# Fitting an antibody to a Flavobacteriales plasmid stabilization protein

A histidine near the end of a helix sits among several loops of an antibody Fv. It belongs to the target, a plasmid stabilization protein from Flavobacteriales. All structures and binding changes described here come from a computer's assessment of predicted interfaces, and none has been measured.

Target sequence: MGYKLQISEAADSDITHAIAYYEHIRKGLSIDFELCLEEGYADILRTPLGYQYRYEEVRVKFIRRFPFGIHYLVEGTDIYVLSVFHTSQNPKKWTNRLSSE

Starting design: VH: DVQLQESGPGLVKPSQSLSLTCTVTGYSITSGHPWNWIRQFPGNELEWMGYIYSDGDTNYNPSLKSRISITRDTSKNQFFLQLNPVTTEDTATYYCARLNIDDGAFDYWGQGTLVTVSA VL: DIKMTQSPSLMSASPGEKVTMTCSASSSVRLLYWYQQKPRSSPKPWIYLASNLMSGVPARFSGSGSGTSYSLTISSMEAEDAATYYCQQKSGGTSTFGAGTKLEIK

This is the structural model for those sequences.
Amino acid sequence: MGYKLQISEAADSDITHAIAYYEHIRKGLSIDFELCLEEGYADILRTPLGYQYRYEEVRVKFIRRFPFGIHYLVEGTDIYVLSVFHTSQNPKKWTNRLSSE
Amino acid sequence: DVQLQESGPGLVKPSQSLSLTCTVTGYSITSGHPWNWIRQFPGNELEWMGYIYSDGDTNYNPSLKSRISITRDTSKNQFFLQLNPVTTEDTATYYCARLNIDDGAFDYWGQGTLVTVSA
Amino acid sequence: DIKMTQSPSLMSASPGEKVTMTCSASSSVRLLYWYQQKPRSSPKPWIYLASNLMSGVPARFSGSGSGTSYSLTISSMEAEDAATYYCQQKSGGTSTFGAGTKLEIK
């Protein structure tokens, strides 16, 4: 089954903020974050239904090396990335995004 | 209440070393955030020179890397710029600035100090 | 090396006019910032990460764009908005500023 992964505007903003943070800590660290994020997307595409539910139908894939989770929905063959949150962030942030869709 | 203040000589001769101090009050330079030097040339062009991070790591503009050194004295809550050697093309207003690591903006700036490089 | 080109270099606007200025990058950038500078003052952060207003920035300001093309817009010019505006990108551990757009009140 061919899945299509889409990154929401809100999740793209989360990613931009994370990249900004790692860009300013150490040279090259933001690139490493992006690579680990891309691995996470690839893992989701291989097994979209294999990762743990967080709330309702929202699933989470934690990426390697960095304390972040990719929060996503699966509807048919479409995968919607809702957020990319630091593991200590309040999950209520992405439930608010669901209600504003 | 975060304040930054540049100090140092306003006149430096070509081929010599430029040395500036940034004194920070209201925030510890070891508590987070990169601490930066930025200069503005007489034509108003801005150039980021480099930073020292709260752990002491440095990162420099590649155009300056053979001439620049940024260091700090955490006991005085100060960080320093050394540019060696200088030419007349290094005449500029020098700012120190804090980069807010959360959003990447330079949120606090000193008032700036003019350094003229002249024989 | 990413070159930032701001256009126009100089512009004027009457009170109430909509103002738009642009910032172009020689290659795609993700981290884009705007600064306001008035004469004899240090630059102030104005817009961070392309579209987010710094605290205290009037709501008439907005930022937009992605990739290689970004803009700053003032929906209705006020006299206090006369300043030079700089865009800035960050990538690869370095920072690059544009040459600035000077905005004058007519």

Numbering runs sequentially along each chain and follows no antibody convention. The histidine is target H24, and its helix also presents D12, T16, H17, I19, A20, Y21, E23 and I25. Light-chain CDR-L1 and CDR-L2 lie along this helix, the backbone of CDR-L3 hydrogen-bonds to target E23, and heavy-chain CDR-H3 rests against target Y21, H24 and I25. Each trial alters the working design, the best one so far, and is compared with it.

## Trial 1: heavy-chain P34Y/Y51M

Which better describes the P34Y/Y51M variant: a stronger binder than the working design, or a weaker one?

A much weaker one, the model predicts. Heavy-chain P34, in CDR-H1, grazes target H24, while heavy-chain Y51, in CDR-H2, lightly brushes target E23, H24 and I25. The variant cannot be placed reliably on the target, so no new contacts can be read. Tyrosine is far bulkier than proline and lacks its hold on the backbone, but with two substitutions together, neither can be singled out. Both are dropped.

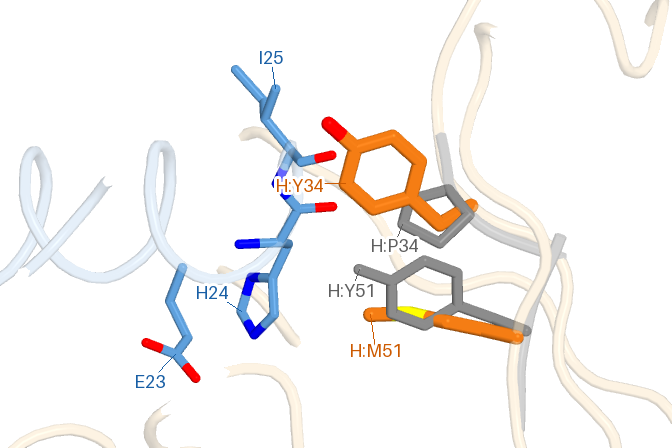
Heavy-chain P34Y/Y51M laid onto the earlier pose near target E23, H24 and I25, with old side chains gray, new ones orange and target residues blue. Throughout, dashed lines are the polar contacts of just the one model drawn; the description keeps to bonds found in a majority of the models.

## Trial 2: heavy-chain P34F

Does binding survive P34F intact?

No, it is predicted to weaken sharply. The light touch of heavy-chain P34 on target H24 gives way to a complex with no dependable arrangement. This time position 34 is changed alone. An aromatic ring can stack on histidine in principle, but there may be no room for one here, or the loop may need proline's rigidity. The proline stays.

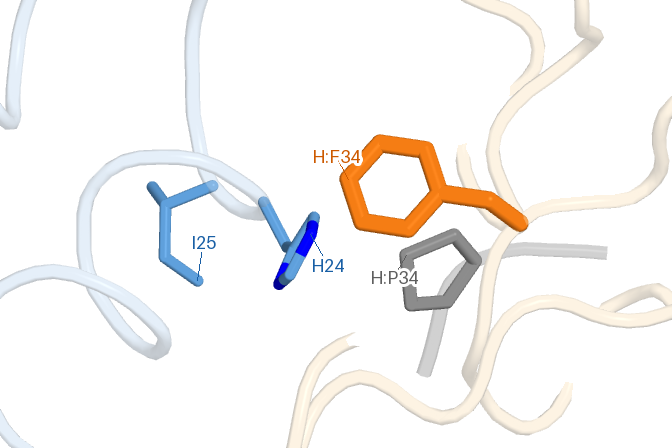
Heavy-chain P34F beside target H24 and I25.

## Trial 3: light-chain R30W

Is the R30W variant a weaker or stronger partner for the target?

Far weaker, it appears from the prediction. Light-chain R30, in CDR-L1, forms a salt bridge with target D12, hydrogen-bonds to T16 and lies against T16 and I19. With tryptophan, the model finds no convincing placement. The indole offers plenty of nonpolar surface but no positive charge, so losing the pairing with D12 is a plausible cause. The arginine is kept.

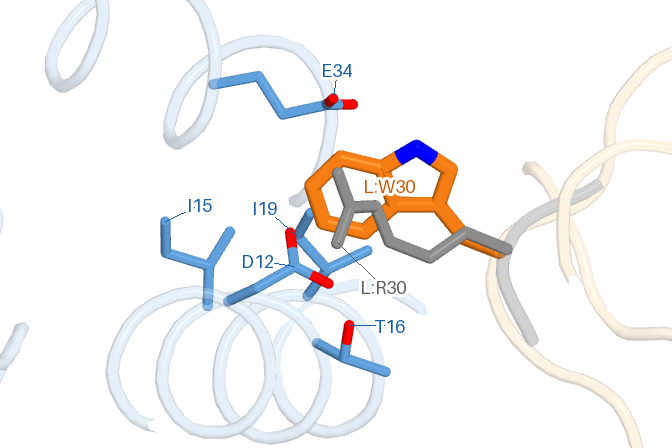
Light-chain R30W laid onto the earlier pose, with target D12, I15, T16, I19 and E34.

## Trial 4: light-chain S91N

Is the interaction with the target likely to be reinforced by S91N?

No, the model suggests it is left about as is. Light-chain S91, in CDR-L3, only skims target E23, and asparagine does the same. Neighboring light-chain K90 gains a hydrogen bond to target H24, without a clear overall benefit. One small polar residue seems as good as the other at this marginal contact, and the working design is unchanged.

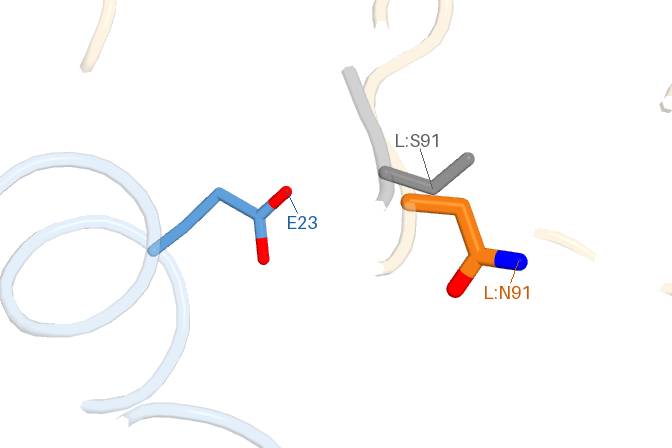
Light-chain S91N next to target E23.

## Trial 5: heavy-chain L99Y

Does the L99Y variant rate as a stronger binder than the working design, or a weaker one?

A weaker one, by the computed comparison. Heavy-chain L99, in CDR-H3, presses against target H24, whereas the tyrosine variant has no trustworthy bound position. Leucine supplies a compact nonpolar surface for the histidine ring, and the longer, flatter tyrosine probably fits that space less well. Leucine remains.

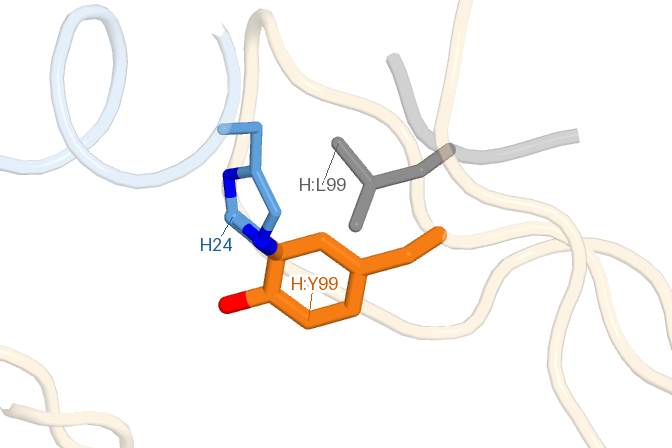
Heavy-chain L99Y with target H24.

## Trial 6: light-chain R30L

Does binding come through R30L intact?

No, the predicted loss is large. Leucine might in principle imitate the nonpolar contact of light-chain R30 with target T16 and I19, but it can neither pair with D12 nor donate a side-chain hydrogen bond to T16. Again no reliable complex emerges. Since a large and a medium hydrophobic residue both fare badly, arginine's charged tip probably matters more than bulk alone, and R30 stays.

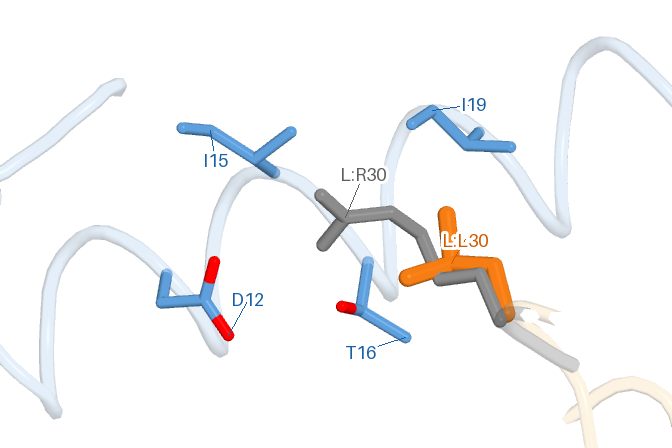
Light-chain R30L laid onto the earlier pose, with target D12, I15, T16 and I19.

## Trial 7: heavy-chain G32D/Y51R

Does G32D/Y51R make the antibody a weaker or stronger partner for the target?

Stronger, according to the model. Heavy-chain position 32, in CDR-H1, has no lasting target contact as either glycine or aspartate. At heavy-chain position 51, arginine gives up the tyrosine's faint contacts with target E23, H24 and I25 and makes no steady ones of its own.

The gain shows up nearby: heavy-chain Y53 now lies against target I25 and the loop residues R26 and K27, although light-chain G92 loses its backbone hydrogen bond to target E23. The effect may be indirect, with CDR-H2 settling differently against the target, and it cannot be assigned to either substitution alone. Both enter the working design.

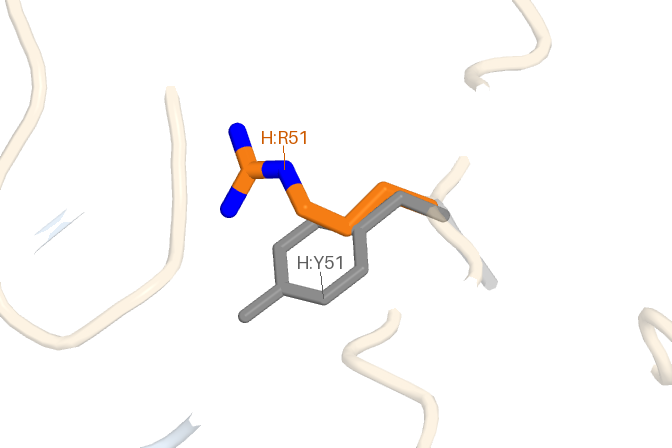
Heavy-chain Y51R, with the old binder laid onto the new pose and no target residue close enough to be drawn.

## Trial 8: light-chain G92S

Is G92S likely to reinforce the interaction?

No, predicted binding is essentially unchanged. Light-chain G92, in CDR-L3, now only brushes target E23. Serine keeps that touch and adds a faint one with target I31, in a helix beyond the R26–K27 loop. The position evidently accepts a side chain, but this one may be too short to make useful contact. Glycine is retained.

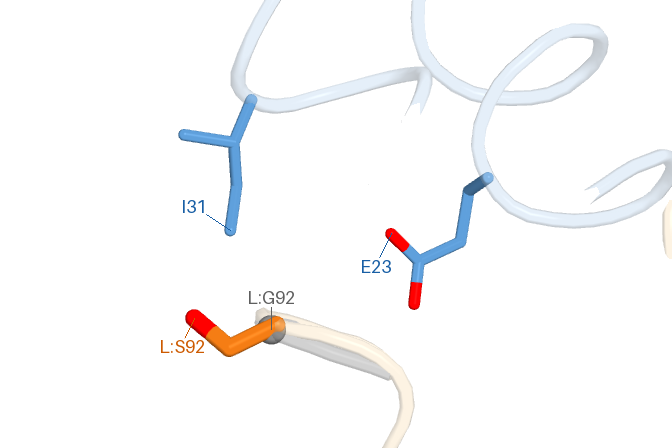
Light-chain G92S near target E23 and I31.

## Trial 9: heavy-chain P34L/G104F

Which describes the P34L/G104F variant better: stronger than the working design, or weaker?

Much weaker, in the prediction. Heavy-chain P34 and G104, the latter in CDR-H3, both sit at the edge of contact with target H24. With both enlarged, the model cannot settle on a bound arrangement. Crowding around the histidine would fit the earlier results at position 34, as would a need for proline's backbone shape. G104F is not tested alone, so its share is unknown. Neither substitution is kept.

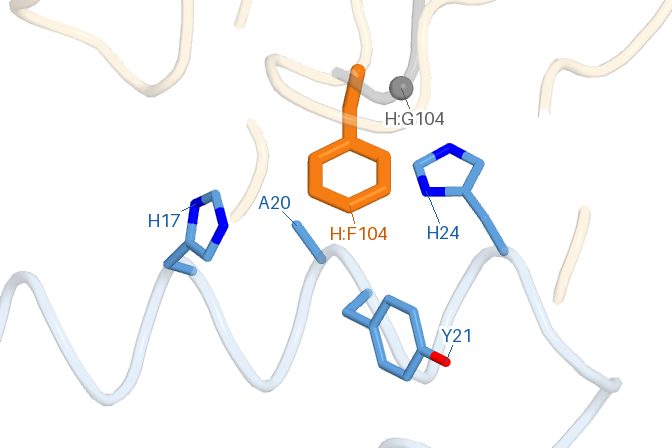
Heavy-chain G104F with target H17, A20, Y21 and H24.

## Trial 10: heavy-chain Y53K and light-chain Y33I

Does binding withstand heavy-chain Y53K together with light-chain Y33I?

No, it is computed to fall steeply. Heavy-chain Y53 covers target I25, R26 and K27, and light-chain Y33, in CDR-L1, lightly touches target A20 and H24. The variant has no credible placement. Lysine removes a broad ring and would bring positive charge toward two basic target residues, while isoleucine removes a second ring near the helix. Either could contribute, and both tyrosines stay.

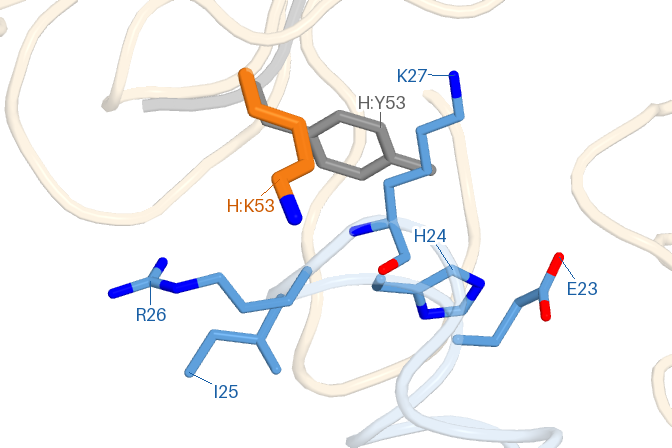
Heavy-chain Y53K laid onto the earlier pose, with target E23, H24, I25, R26 and K27.

## Trial 11: light-chain G92R

Is the G92R variant a weaker or stronger partner?

Stronger, the calculation indicates. Where light-chain G92 only skims target E23, arginine makes firm contact with target I31. Its long side chain can offer nonpolar surface to an isoleucine that serine could only graze, so reach is a reasonable explanation. No salt bridge with E23 appears, despite the opposite charges. G92R joins the working design.

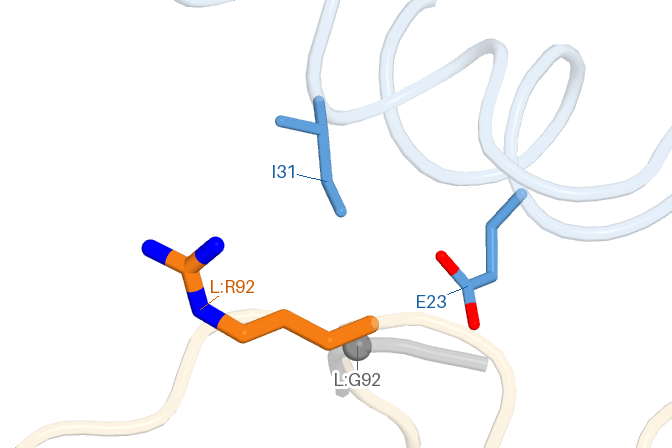
Light-chain G92R with target E23 and I31.

## Trial 12: light-chain S91N beside R92

With arginine next door, is S91N likely to reinforce the interaction?

No, the model again leaves it about where it is. Light-chain position 91 makes only glancing contact with target E23, whether it holds serine or asparagine. The same result in two backgrounds suggests that this exchange matters little to the interface. Serine stays.

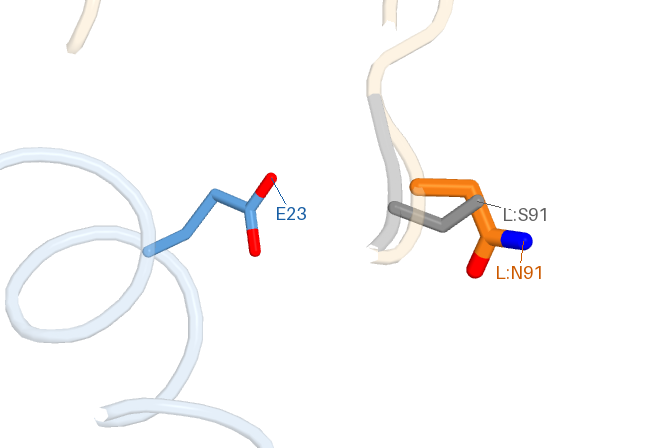
Light-chain S91N beside target E23.

## Trial 13: heavy-chain Y53H

Is the Y53H variant better described as a stronger binder than the working design, or a weaker one?

A weaker one, as modelled. Heavy-chain Y53 by now spans target H24, I25, R26 and K27. Histidine trades this broad contact for a hydrogen bond to the backbone of target H24. Other CDR-H2 contacts go too: heavy-chain D57 and N59 no longer rest against target K27, and heavy-chain T58 loses its backbone hydrogen bond to it.

The tyrosine's larger ring seems to support this whole stretch of CDR-H2 against the target loop, which would also fit the result with lysine in trial 10. Y53 is kept.

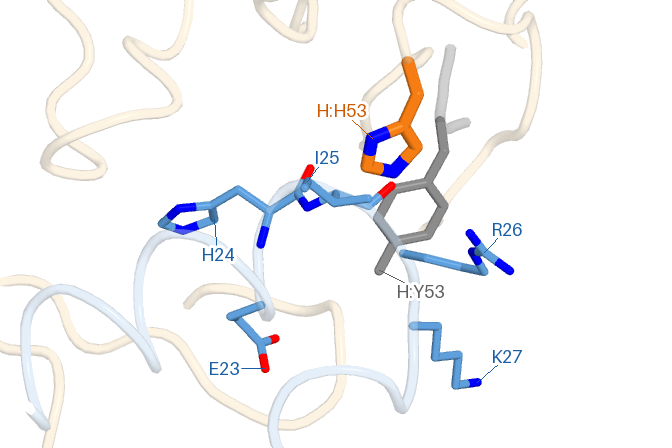
Heavy-chain Y53H with target E23, H24, I25, R26 and K27.

## Trial 14: light-chain K90S

Does binding survive K90S intact?

Yes, and it is predicted to improve. Light-chain K90, in CDR-L3, both hydrogen-bonds to target H24 and leans against it. Serine keeps a hydrogen bond with far less bulk. Heavy-chain P34 now makes firm contact with target H24, and heavy-chain I101 regains contact with target Y21. In exchange, heavy-chain Y53 loses its contact with target I25, as does light-chain R92 with target I31.

A short, neutral partner may let the histidine sit more snugly between the two chains, and it avoids the cost of partly burying a lysine's charge. K90S is carried forward.

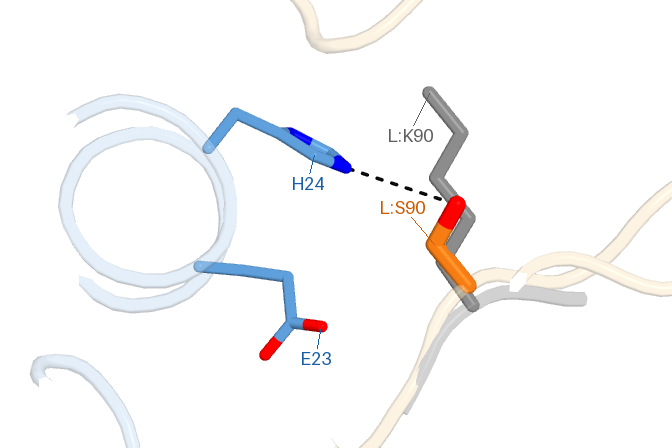
Light-chain K90S with target E23 and H24.

## Trial 15: light-chain L31R

Does L31R give the target a weaker or stronger partner?

A far weaker one, the prediction suggests. Light-chain L31, in CDR-L1, nestles against target I19, A20 and E23. Arginine could conceivably pair with E23, but the variant yields no reliable complex. I19 and A20 form a nonpolar patch that suits leucine and probably accommodates a long, charged side chain poorly. Leucine stays.

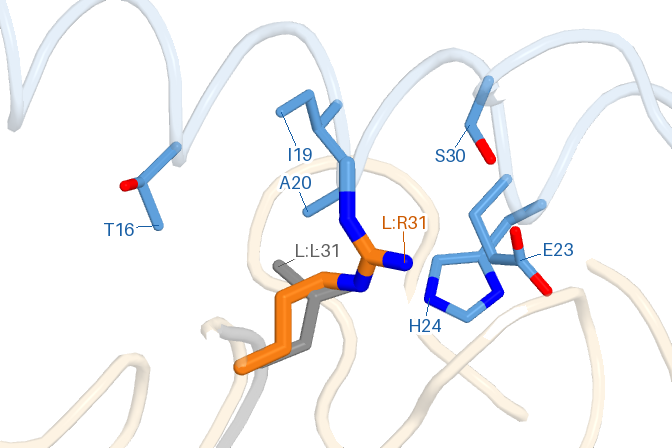
Light-chain L31R with target T16, I19, A20, E23, H24 and S30.

## Trial 16: heavy-chain N59E

Is the interaction likely to be reinforced by N59E?

No, it is expected to stay much the same. Heavy-chain N59, in CDR-H2, rests against target K27, and glutamate turns that contact into a salt bridge. The attraction between exposed charges is often offset by the cost of stripping away their water, which may explain the lack of gain. Asparagine is retained.

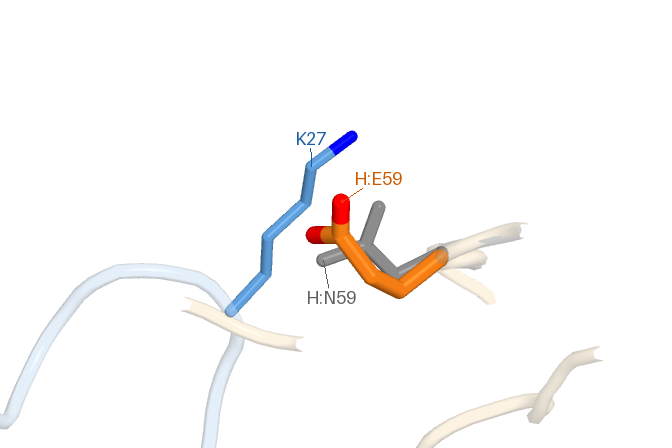
Heavy-chain N59E with target K27.

## The resulting design

The best design overall comes from trial 14 and carries heavy-chain G32D/Y51R and light-chain K90S/G92R. It is predicted to bind far better than the starting design, and its interface is modelled with confidence.

Final design: VH: DVQLQESGPGLVKPSQSLSLTCTVTGYSITSDHPWNWIRQFPGNELEWMGRIYSDGDTNYNPSLKSRISITRDTSKNQFFLQLNPVTTEDTATYYCARLNIDDGAFDYWGQGTLVTVSA VL: DIKMTQSPSLMSASPGEKVTMTCSASSSVRLLYWYQQKPRSSPKPWIYLASNLMSGVPARFSGSGSGTSYSLTISSMEAEDAATYYCQQSSRGTSTFGAGTKLEIK

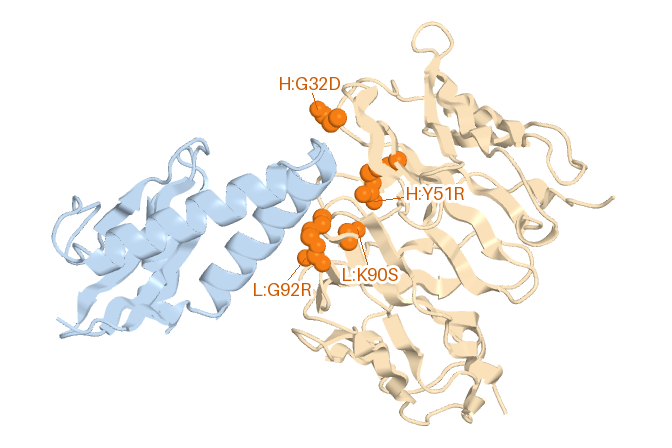
The whole final complex, with the target pale blue, the binder pale orange and the side chains that differ from the start as orange spheres.

## What this target wants from a binder

The predictions favor a close, uncrowded fit around target H24. Heavy-chain P34, L99 and I101 supply compact nonpolar surfaces, with I101 also meeting target Y21 and I25, while light-chain S90 supplies a small hydrogen-bonding partner.

Along the helix, they favor arginine at light-chain 30 for target D12 and T16, and leucine at light-chain 31 for target I19 and A20. Light-chain L49 covers target T16, H17 and A20, though it is never varied. The backbone of light-chain R92 and G93 holds target E23. Arginine is preferred at 92, but its contact with target I31 does not persist, so the reason remains uncertain.

At the target's R26–K27 loop, the predictions favor tyrosine at heavy-chain 53, with heavy-chain D57, T58 and N59 gathered around K27. Heavy-chain D32 and R51 are supported only as a pair and seem to act indirectly.

The changes to avoid, on this computed evidence, are larger residues at heavy-chain 34 or 99, a smaller ring at heavy-chain 53, hydrophobic replacements at light-chain 30 and arginine at light-chain 31. A new hydrogen bond or salt bridge does not by itself promise a gain, especially when it costs a broad existing contact.